Q: What is the target, and where does the binder meet it?

A: It is coenzyme PQQ synthesis protein D from Intrasporangium, or possibly one domain of it. The binder, a nanobody, covers a site made of helices, strands and the loops between them.

Q: Here is the target sequence: MSEVVVRAVEAVDELVVDGEGVVLLGDASGGRVVRLSPLGLAVRSLTRDGMPLGALGAHLAAEFGVPEDGDLEGAVRAVVDDLAAQGLVEVEPEGGGA

And here is the starting nanobody: QVQLVESGGGLVQAGGSLRLSCAASGRTSSILLMGWFRQAPGKERESVAAIDLIFGSTHYADSVKGRFTISRDNSKNTVYLQMNSLKPEDTAVYYCAAAKSILFIGEEDYDYWGQGTQVTVSS

Here is the predicted structure of the unmutated complex.
């Protein structure tokens, strides 16, 4: 069964203070400093070494609860898609290889 | 387009409470994060609280932790800021803001802003 793996993209620099993440993105000549929401920070921390989408969802539900509509999988996908669009994570197929 | 309308501001004695509301209208389905900012005279606008509209996770400035609570209604079109144990230092114009991204809580990353509501805390 294929399941995608979510992996945080290395930042140029990153600081975490009191649960607040401040991340320098982009190249060294024109980087962008962003302040991560608690949810964004949690996903980056959990996916530093790669994490299957299902396991990520379980961790987020444990920390933040299940969304009111009960659609945890949809909620996790939405967060991951937003992070990927911003260049903060990459989504990899499980079982890769050549 | 999204419009944000704040309400609930006013004058209150120190130690008192106020509840601010922010109603979003228009193309609200694109909004994933809402928050409150405040600006006191002569100071930079600062983040107060934020809530994501998917998980309901919250963030608070250190200066308001334990006194202020951000929440949302079931429709996710309205957020509230319950402000308890108010101090004169809380006097400011409070702004509601909304973002299409769930990820960033920095002022520059919010896409839509209300016009603000005045909160004045007298000693």
């Amino acid at each position: 069964m294929s399941e995608v793996v979510v992996r945080a993209v290395e930042a140029v620099d990153e600081l975490v203070v009191d649960g607040e993440g401040v991340v320098l993105l982009g190249d060294a000549s024109g980087g962008r400093v962003v302040r991560l929401s608690p949810l964004g920070l949690a996903v980056r921390s959990l996916t530093r070494d790669g994490m299957p989408l299902g396991a990520l969802g379980a961790h987020l539900a444990a920390e933040f609860g299940v969304p009111e509509d009960g659609d945890l999988e949809g909620a996790v996908r939405a967060v991951v898609d937003d992070l990927a669009a911003q260049g903060l994570v990459e989504v990899e197929p499980e079982g890769g290889g050549a | 387009q999204v419009q944000l309308v704040e309400s609930g501001g006013g004058l209150v004695q120190a130690g008192g409470s106020l509840r601010l509301s922010c109603a979003a209208s228009g193309r609200t389905s694109s909004i994933l994060l809402m928050g409150w900012f405040r600006q006191a005279p002569g100071k930079e606008r600062e983040s107060v609280a934020a809530i994501d509209l998917i998980f309901g996770s919250t963030h608070y400035a250190d200066s308001v932790k334990g006194r202020f609570t951000i929440s949302r209604d079931n429709s996710k079109n309205t957020v509230y800021l319950q402000m308890n144990s108010l101090k004169p230092e809380d006097t400011a114009v409070y702004y509601c803001a909304a973002a299409k991204s769930i990820l960033f809580i920095g002022e520059e990353d919010y896409d839509y802003w209300g016009q603000g509501t005045q909160v004045t805390v007298s000693s």

How should I read the results?

A: All structures and effects on binding are computed, and none has been tested experimentally. Numbering runs sequentially along each chain, without an antibody scheme. Each mutant is built on and compared with the working design, the best so far.

Q: What does S57A do?

A: Binder Ser57, in CDR2, rests against target Phe64. The mutation is expected to help and enters the working design. Alanine keeps that contact, and a methyl group probably suits an aromatic neighbor better than a hydroxyl does.

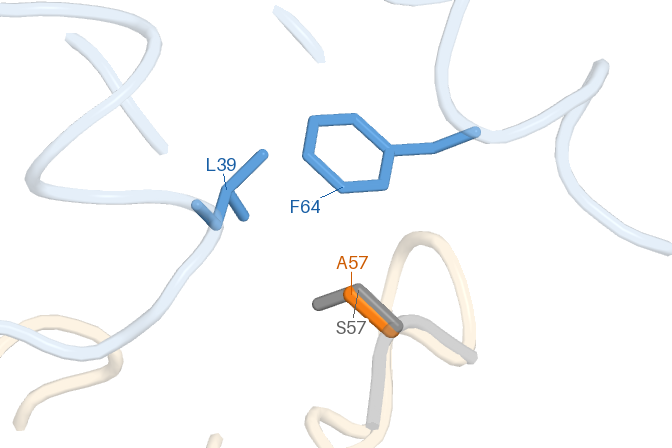
S57A near target Leu39 and Phe64, with the old side chain gray, the new one orange and target residues blue. In every panel, a dashed line is a polar contact in that particular model; the text counts only contacts that most of the models share.

Q: And I105A?

A: Ile105, in CDR3, lies against target Glu20, Arg35, Leu36 and Ser37, and forms a backbone hydrogen bond with Arg35. This mutant ranks lower. Alanine keeps the bond but touches only Arg35, suggesting that the larger side chain supplies useful packing.

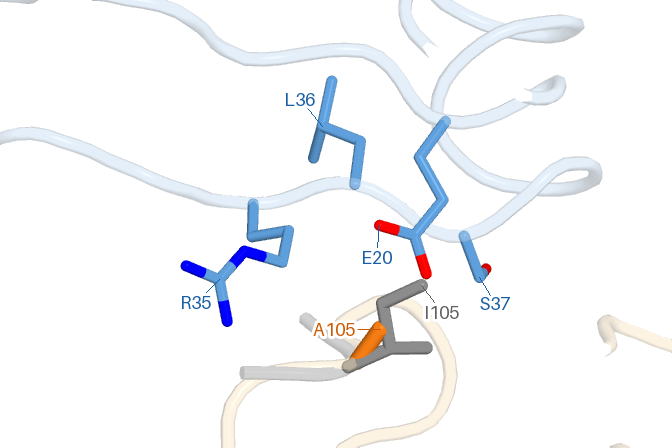
I105A beside target Glu20, Arg35, Leu36 and Ser37.

Q: What about T58F/I105D?

A: Binder Thr58 grazes target Pro38, while Ile105 sits along Arg35 and its neighbors. The pair is computed to be unfavorable. Phe58 still only grazes Pro38, and Asp105 touches Ser37 but loses the Arg35 backbone bond. That loss may matter, though neither mutation is tested alone.

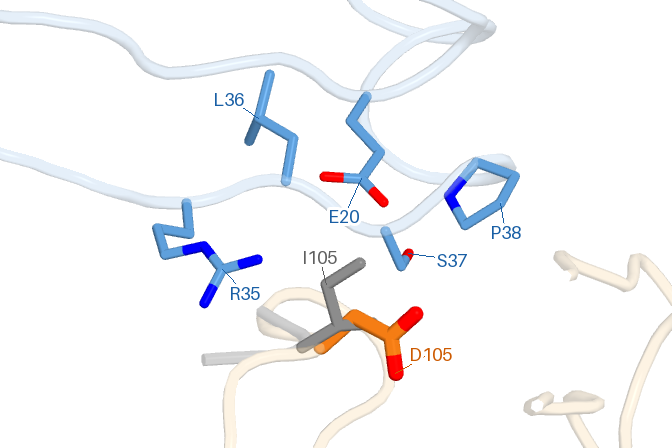
I105D with target Glu20 and Arg35 through Pro38.

Q: How does S101H/G106Q fare?

A: Binder Ser101 hydrogen-bonds to target Asp82, and Gly106 just brushes Arg35. Together the mutations are expected to hurt. Gln106 touches target Val34 and bonds to the backbone of Val33 and Arg35, but His101 gives up the Asp82 bond, perhaps outweighing those gains.

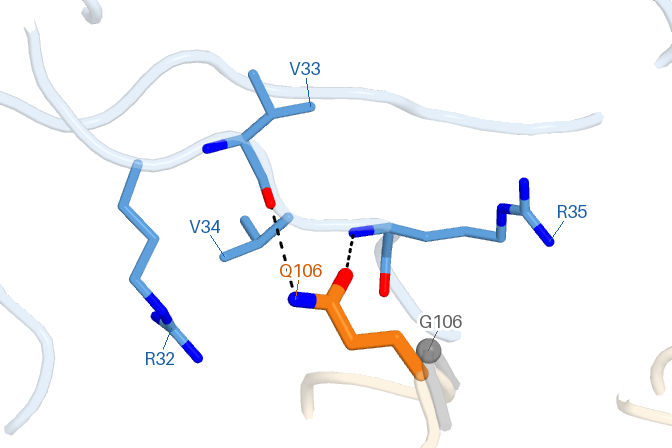
G106Q along target Arg32 through Arg35.

Q: What happens with F55L?

A: Phe55, in CDR2, nestles among target Leu39, Leu60, Phe64, Pro67, Leu72, Ala75 and Val79. The mutant ranks lower. Leucine reaches only Leu39, Val66 and Pro67, apparently filling this hydrophobic pocket less well here.

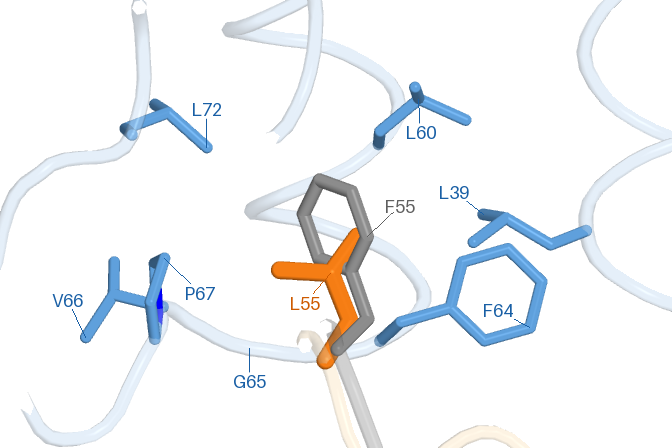
F55L among target Leu39, Leu60, Phe64, Val66, Pro67 and Leu72.

Q: And L103N?

A: Binder Leu103 touches target Asp82, Leu83 and Gln86, with a backbone bond to Ser37. The change is computed to be favorable, so the working design now carries S57A/L103N. Asparagine keeps the Ser37 bond, settles against Gly40, Val79 and Leu83, and hydrogen-bonds to Asp82 and the backbone of Gly40 and Val79. Its amide seems to make use of polar groups that leucine cannot bond with.

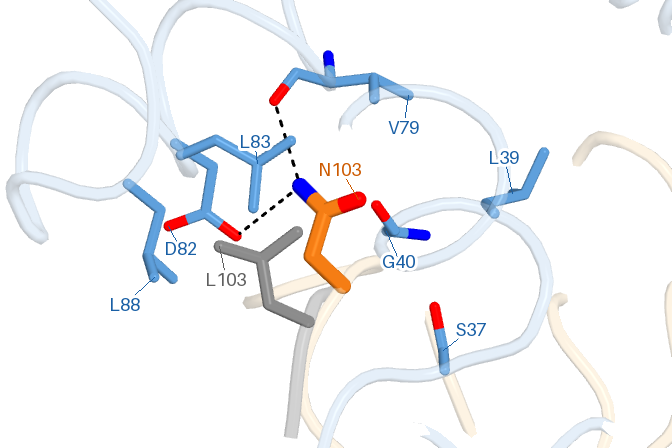
L103N with target Ser37, Gly40, Val79, Asp82 and Leu83.

Q: What does L33S/F104Y do?

A: Binder Leu33, in CDR1, has no consistent target contact, while Phe104 lies against target Val34, Leu36, Asp82, Leu83, Gln86 and Leu88. The ranking is about unchanged, and the working design stays. Ser33 also has no lasting contact, Tyr104 moves to Ser37 and Pro38, and Asn103 loses its backbone pairing with Ser37. New contacts, such as binder Leu32 with target Asp82, may compensate.

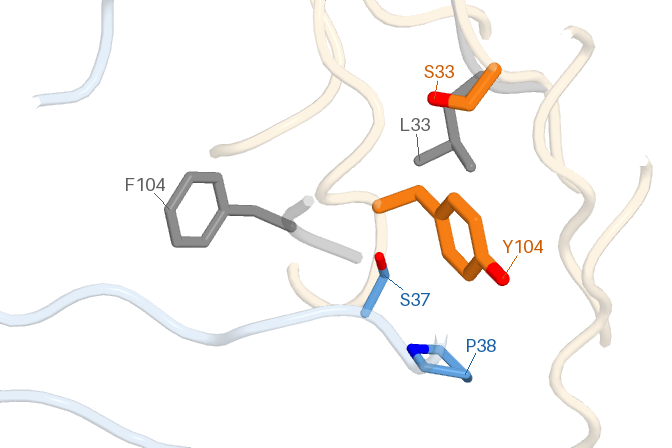
L33S/F104Y near target Ser37 and Pro38, with the previous binder superimposed on the new pose.

Q: What about I102L/F104Y?

A: Binder Ile102 touches target Leu39 and Val79 and bonds through its backbone to Ser37, while Phe104 occupies the patch around Leu36 and Leu88. This combination is expected to hurt. Leu102 loses Leu39 and gains Asp82, and Tyr104 shifts to Ser37, Glu20 and Arg35, hydrogen-bonding to the latter two. The Ser101 bond to Asp82 and the Asn103 backbone pairing disappear, so the rearranged loop probably loses more than it gains.

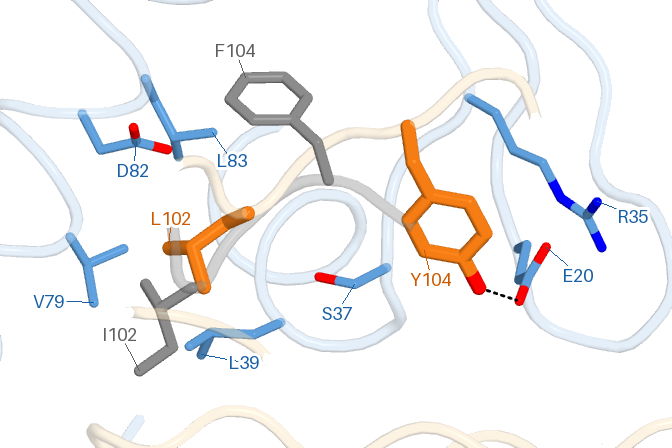
I102L/F104Y with target Glu20, Arg35, Ser37, Leu39, Val79 and Asp82.

Q: How about N103L/G106L?

A: Binder Asn103 bonds to target Ser37, Gly40, Val79 and Asp82, whereas Gly106 scarcely reaches Arg35. The mutant ranks far lower. Leu106 rests on Arg35, and Leu103 touches Gln86 and Leu88 without any of those bonds. The earlier designs with Leu103 keep the Ser37 pairing, so replacing the flexible glycine may share the blame.

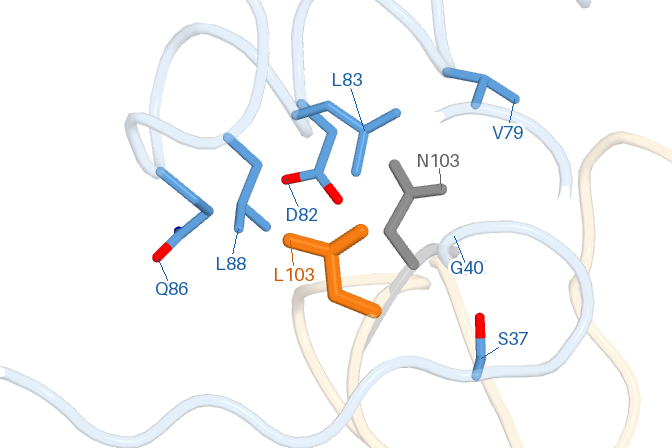
N103L with target Ser37, Gly40, Val79, Asp82, Gln86 and Leu88.

Q: And N103I?

A: This replaces the same asparagine, bonded between target Ser37 and the Asp82 helix. It is computed to be roughly neutral and is not adopted. Isoleucine keeps the Ser37 backbone pairing and touches Gly40, Asp82, Leu83 and Gln86, while binder Ile102 regains a backbone bond to Asp82. The amide therefore appears replaceable.

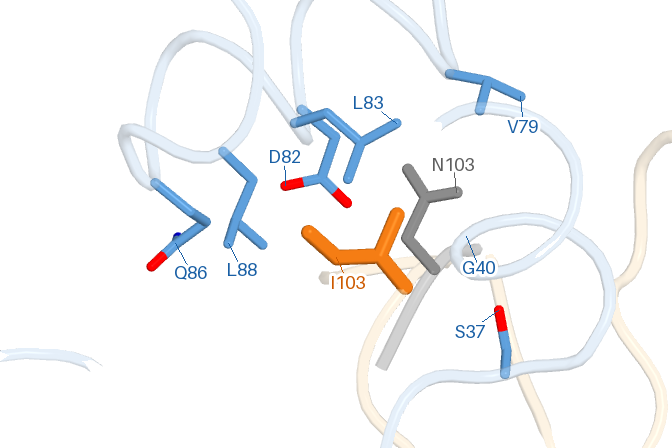
N103I among target Ser37, Gly40, Asp82, Leu83 and Gln86.

Q: What does F104Y do alone?

A: Binder Phe104 covers the patch that includes target Val34, Leu36 and Leu88. Adding the hydroxyl is expected to hurt. Tyrosine leaves the patch and only skims Arg35, while Asn103 loses its packing against Gly40 and its bond to Val79. The larger ring seems hard to accommodate in this version of the loop.

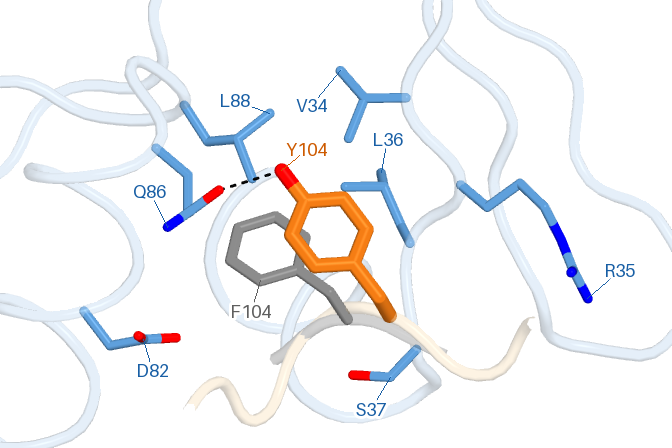
F104Y with target Val34, Arg35, Leu36, Gln86 and Leu88.

Q: What about N103A/F104Y?

A: Binder Asn103 bridges target Ser37 and the Asp82 helix, and Phe104 sits in the neighboring hydrophobic patch. This mutant ranks far higher, making S57A/N103A/F104Y the working design. Ala103 keeps the Ser37 backbone bonds and touches Gln86, while Tyr104 lies against Val34, Leu36, Gln86 and Leu88. Binder Leu32 and Ile54 also gain helix contacts. Since F104Y alone ranks lower, alanine makes the difference alongside tyrosine, perhaps by leaving the ring room to settle. Alanine with Phe104 is untested.

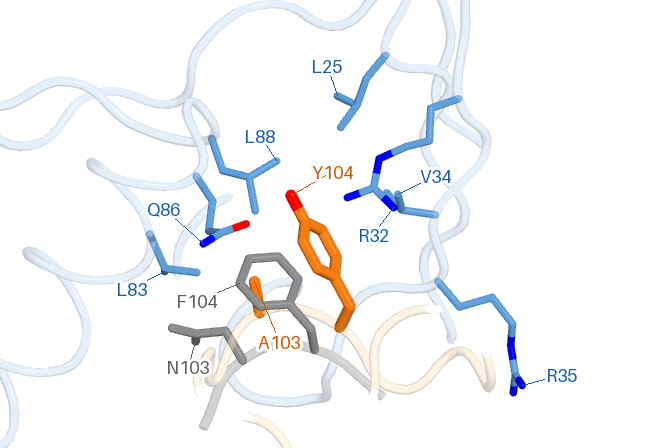
N103A/F104Y near target Val34, Leu83, Gln86 and Leu88.

Q: What happens with D52W?

A: Asp52, in CDR2, touches target Leu39. The mutation is computed to be strongly unfavorable. No reliable bound pose emerges, so its contacts cannot be read, though tryptophan may simply be too bulky here.

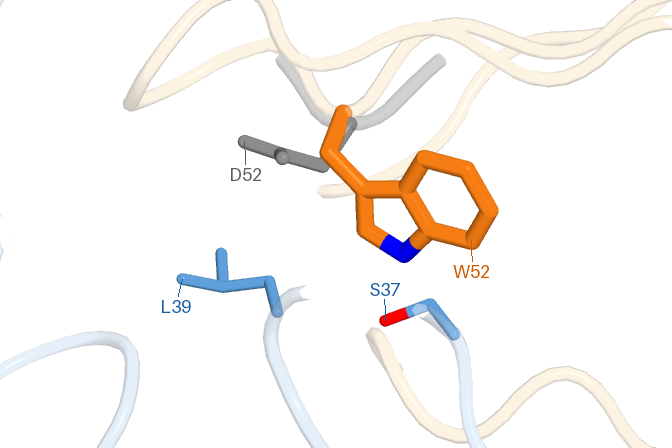
D52W near target Ser37 and Leu39.

Q: And F55S?

A: Binder Phe55 still fills the pocket lined by target Leu39, Leu60, Phe64 and their neighbors. Serine is expected to hurt greatly. The prediction yields no trustworthy placement, plausibly because a small polar side chain leaves the pocket empty.

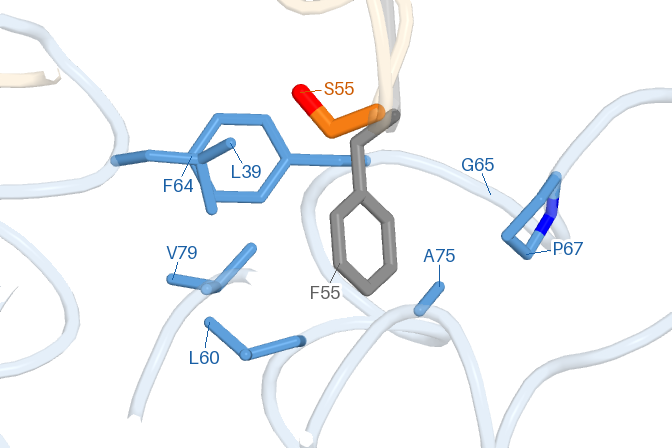
F55S near target Leu39, Leu60, Phe64 and Val79, with the mutant superimposed on the working design's pose.

Q: How does I105F fare?

A: Binder Ile105 now touches target Arg35 and Ser37, with its backbone bonded to Arg35. The mutant ranks lower. Phenylalanine keeps all of this and adds Leu36, so the contacts do not explain the drop.

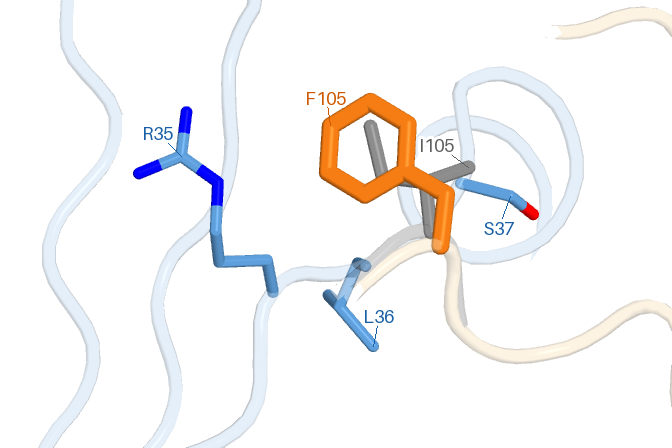
I105F beside target Arg35, Leu36 and Ser37.

Q: What about A57R?

A: Binder Ala57 rests against target Phe64. Arginine is computed to be unfavorable. It keeps that contact but finds no charged partner, and a long polar side chain may be a poor match for this hydrophobic rim.

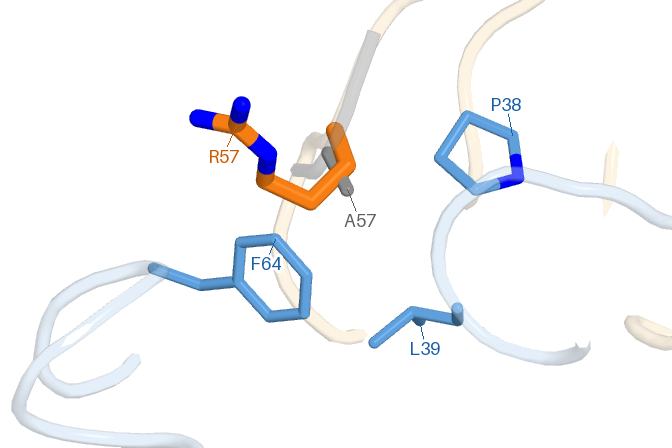
A57R near target Pro38, Leu39 and Phe64.

Q: And A103P?

A: Binder Ala103 touches target Gln86 and makes backbone bonds to Ser37. Proline is expected to hurt. It touches Leu83, Gln86 and Leu88 and keeps the backbone pairing, but another bond to Ser37 goes, as does Ser101's bond to Asp82. Its rigid ring and missing backbone NH are plausible causes.

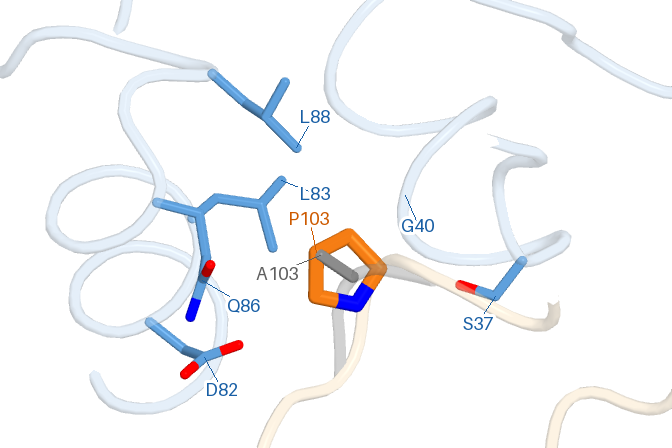
A103P with target Ser37, Asp82, Leu83, Gln86 and Leu88.

Q: What does F55L do in this background?

A: Binder Phe55 spans the same pocket, from target Leu39 to Val79. The mutant ranks about level and is not carried forward. Leucine touches Leu39, Leu60 and Pro67, and binder Ala57 gains Leu39. That packing, or the altered CDR3, may explain why the smaller side chain is tolerated this time.

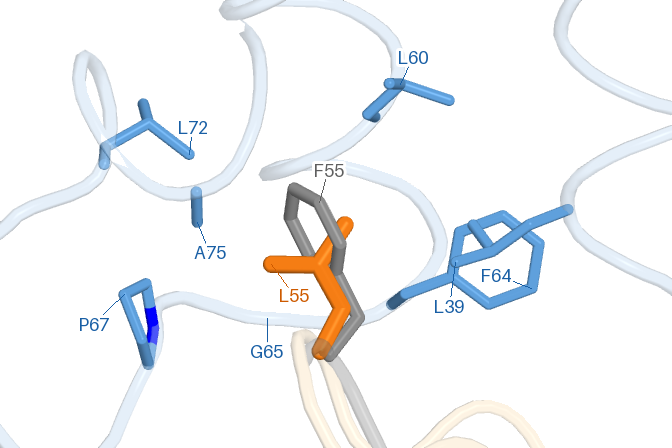
F55L among target Leu39, Leu60, Phe64 and Pro67.

Q: Which design is best overall?

A: The one carrying S57A/L103A/F104Y relative to the start. It ranks far above the starting nanobody, and its interface is predicted with confidence.

Its sequence is: QVQLVESGGGLVQAGGSLRLSCAASGRTSSILLMGWFRQAPGKERESVAAIDLIFGATHYADSVKGRFTISRDNSKNTVYLQMNSLKPEDTAVYYCAAAKSIAYIGEEDYDYWGQGTQVTVSS

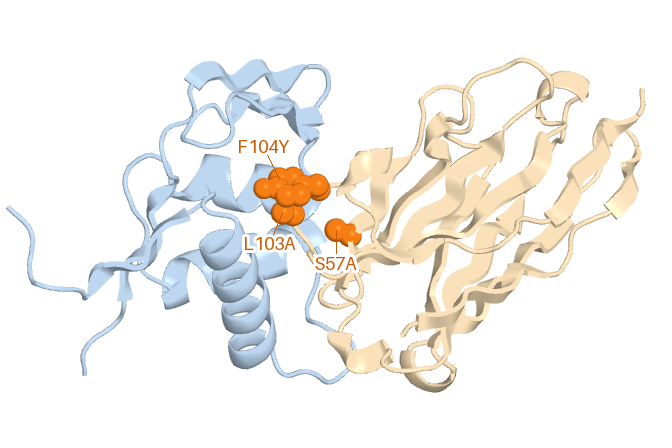
The whole final complex, with the target pale blue, the binder pale orange and side chains that differ from the start as orange spheres.

Q: What does this target want from a binder?

A: In CDR2, the predictions favor a large hydrophobic residue at binder position 55, filling the pocket around target Leu39, Leu60 and Phe64. Phenylalanine is the dependable choice, while leucine matches it only in the later background. Alanine is preferred at 57, against target Phe64.

In CDR3, they favor backbone bonds from binder positions 103 and 105 to target Ser37 and Arg35, with isoleucine at 105. Alanine at 103 goes with tyrosine at 104, seated against target Val34, Leu36 and Leu88. The best model also retains binder Ser101 and Ile102 at target Asp82, and a salt bridge from binder Asp109 to target Arg32.

The predictions argue against tryptophan at binder position 52, serine at 55, arginine at 57, proline at 103, and alanine or phenylalanine at 105. Both mutants replacing Gly106 also rank lower, though each carries another mutation. Positions 103 and 104 are best chosen together, since the same tyrosine is computed to be unfavorable when added alone beside asparagine, yet belongs to the best design beside alanine.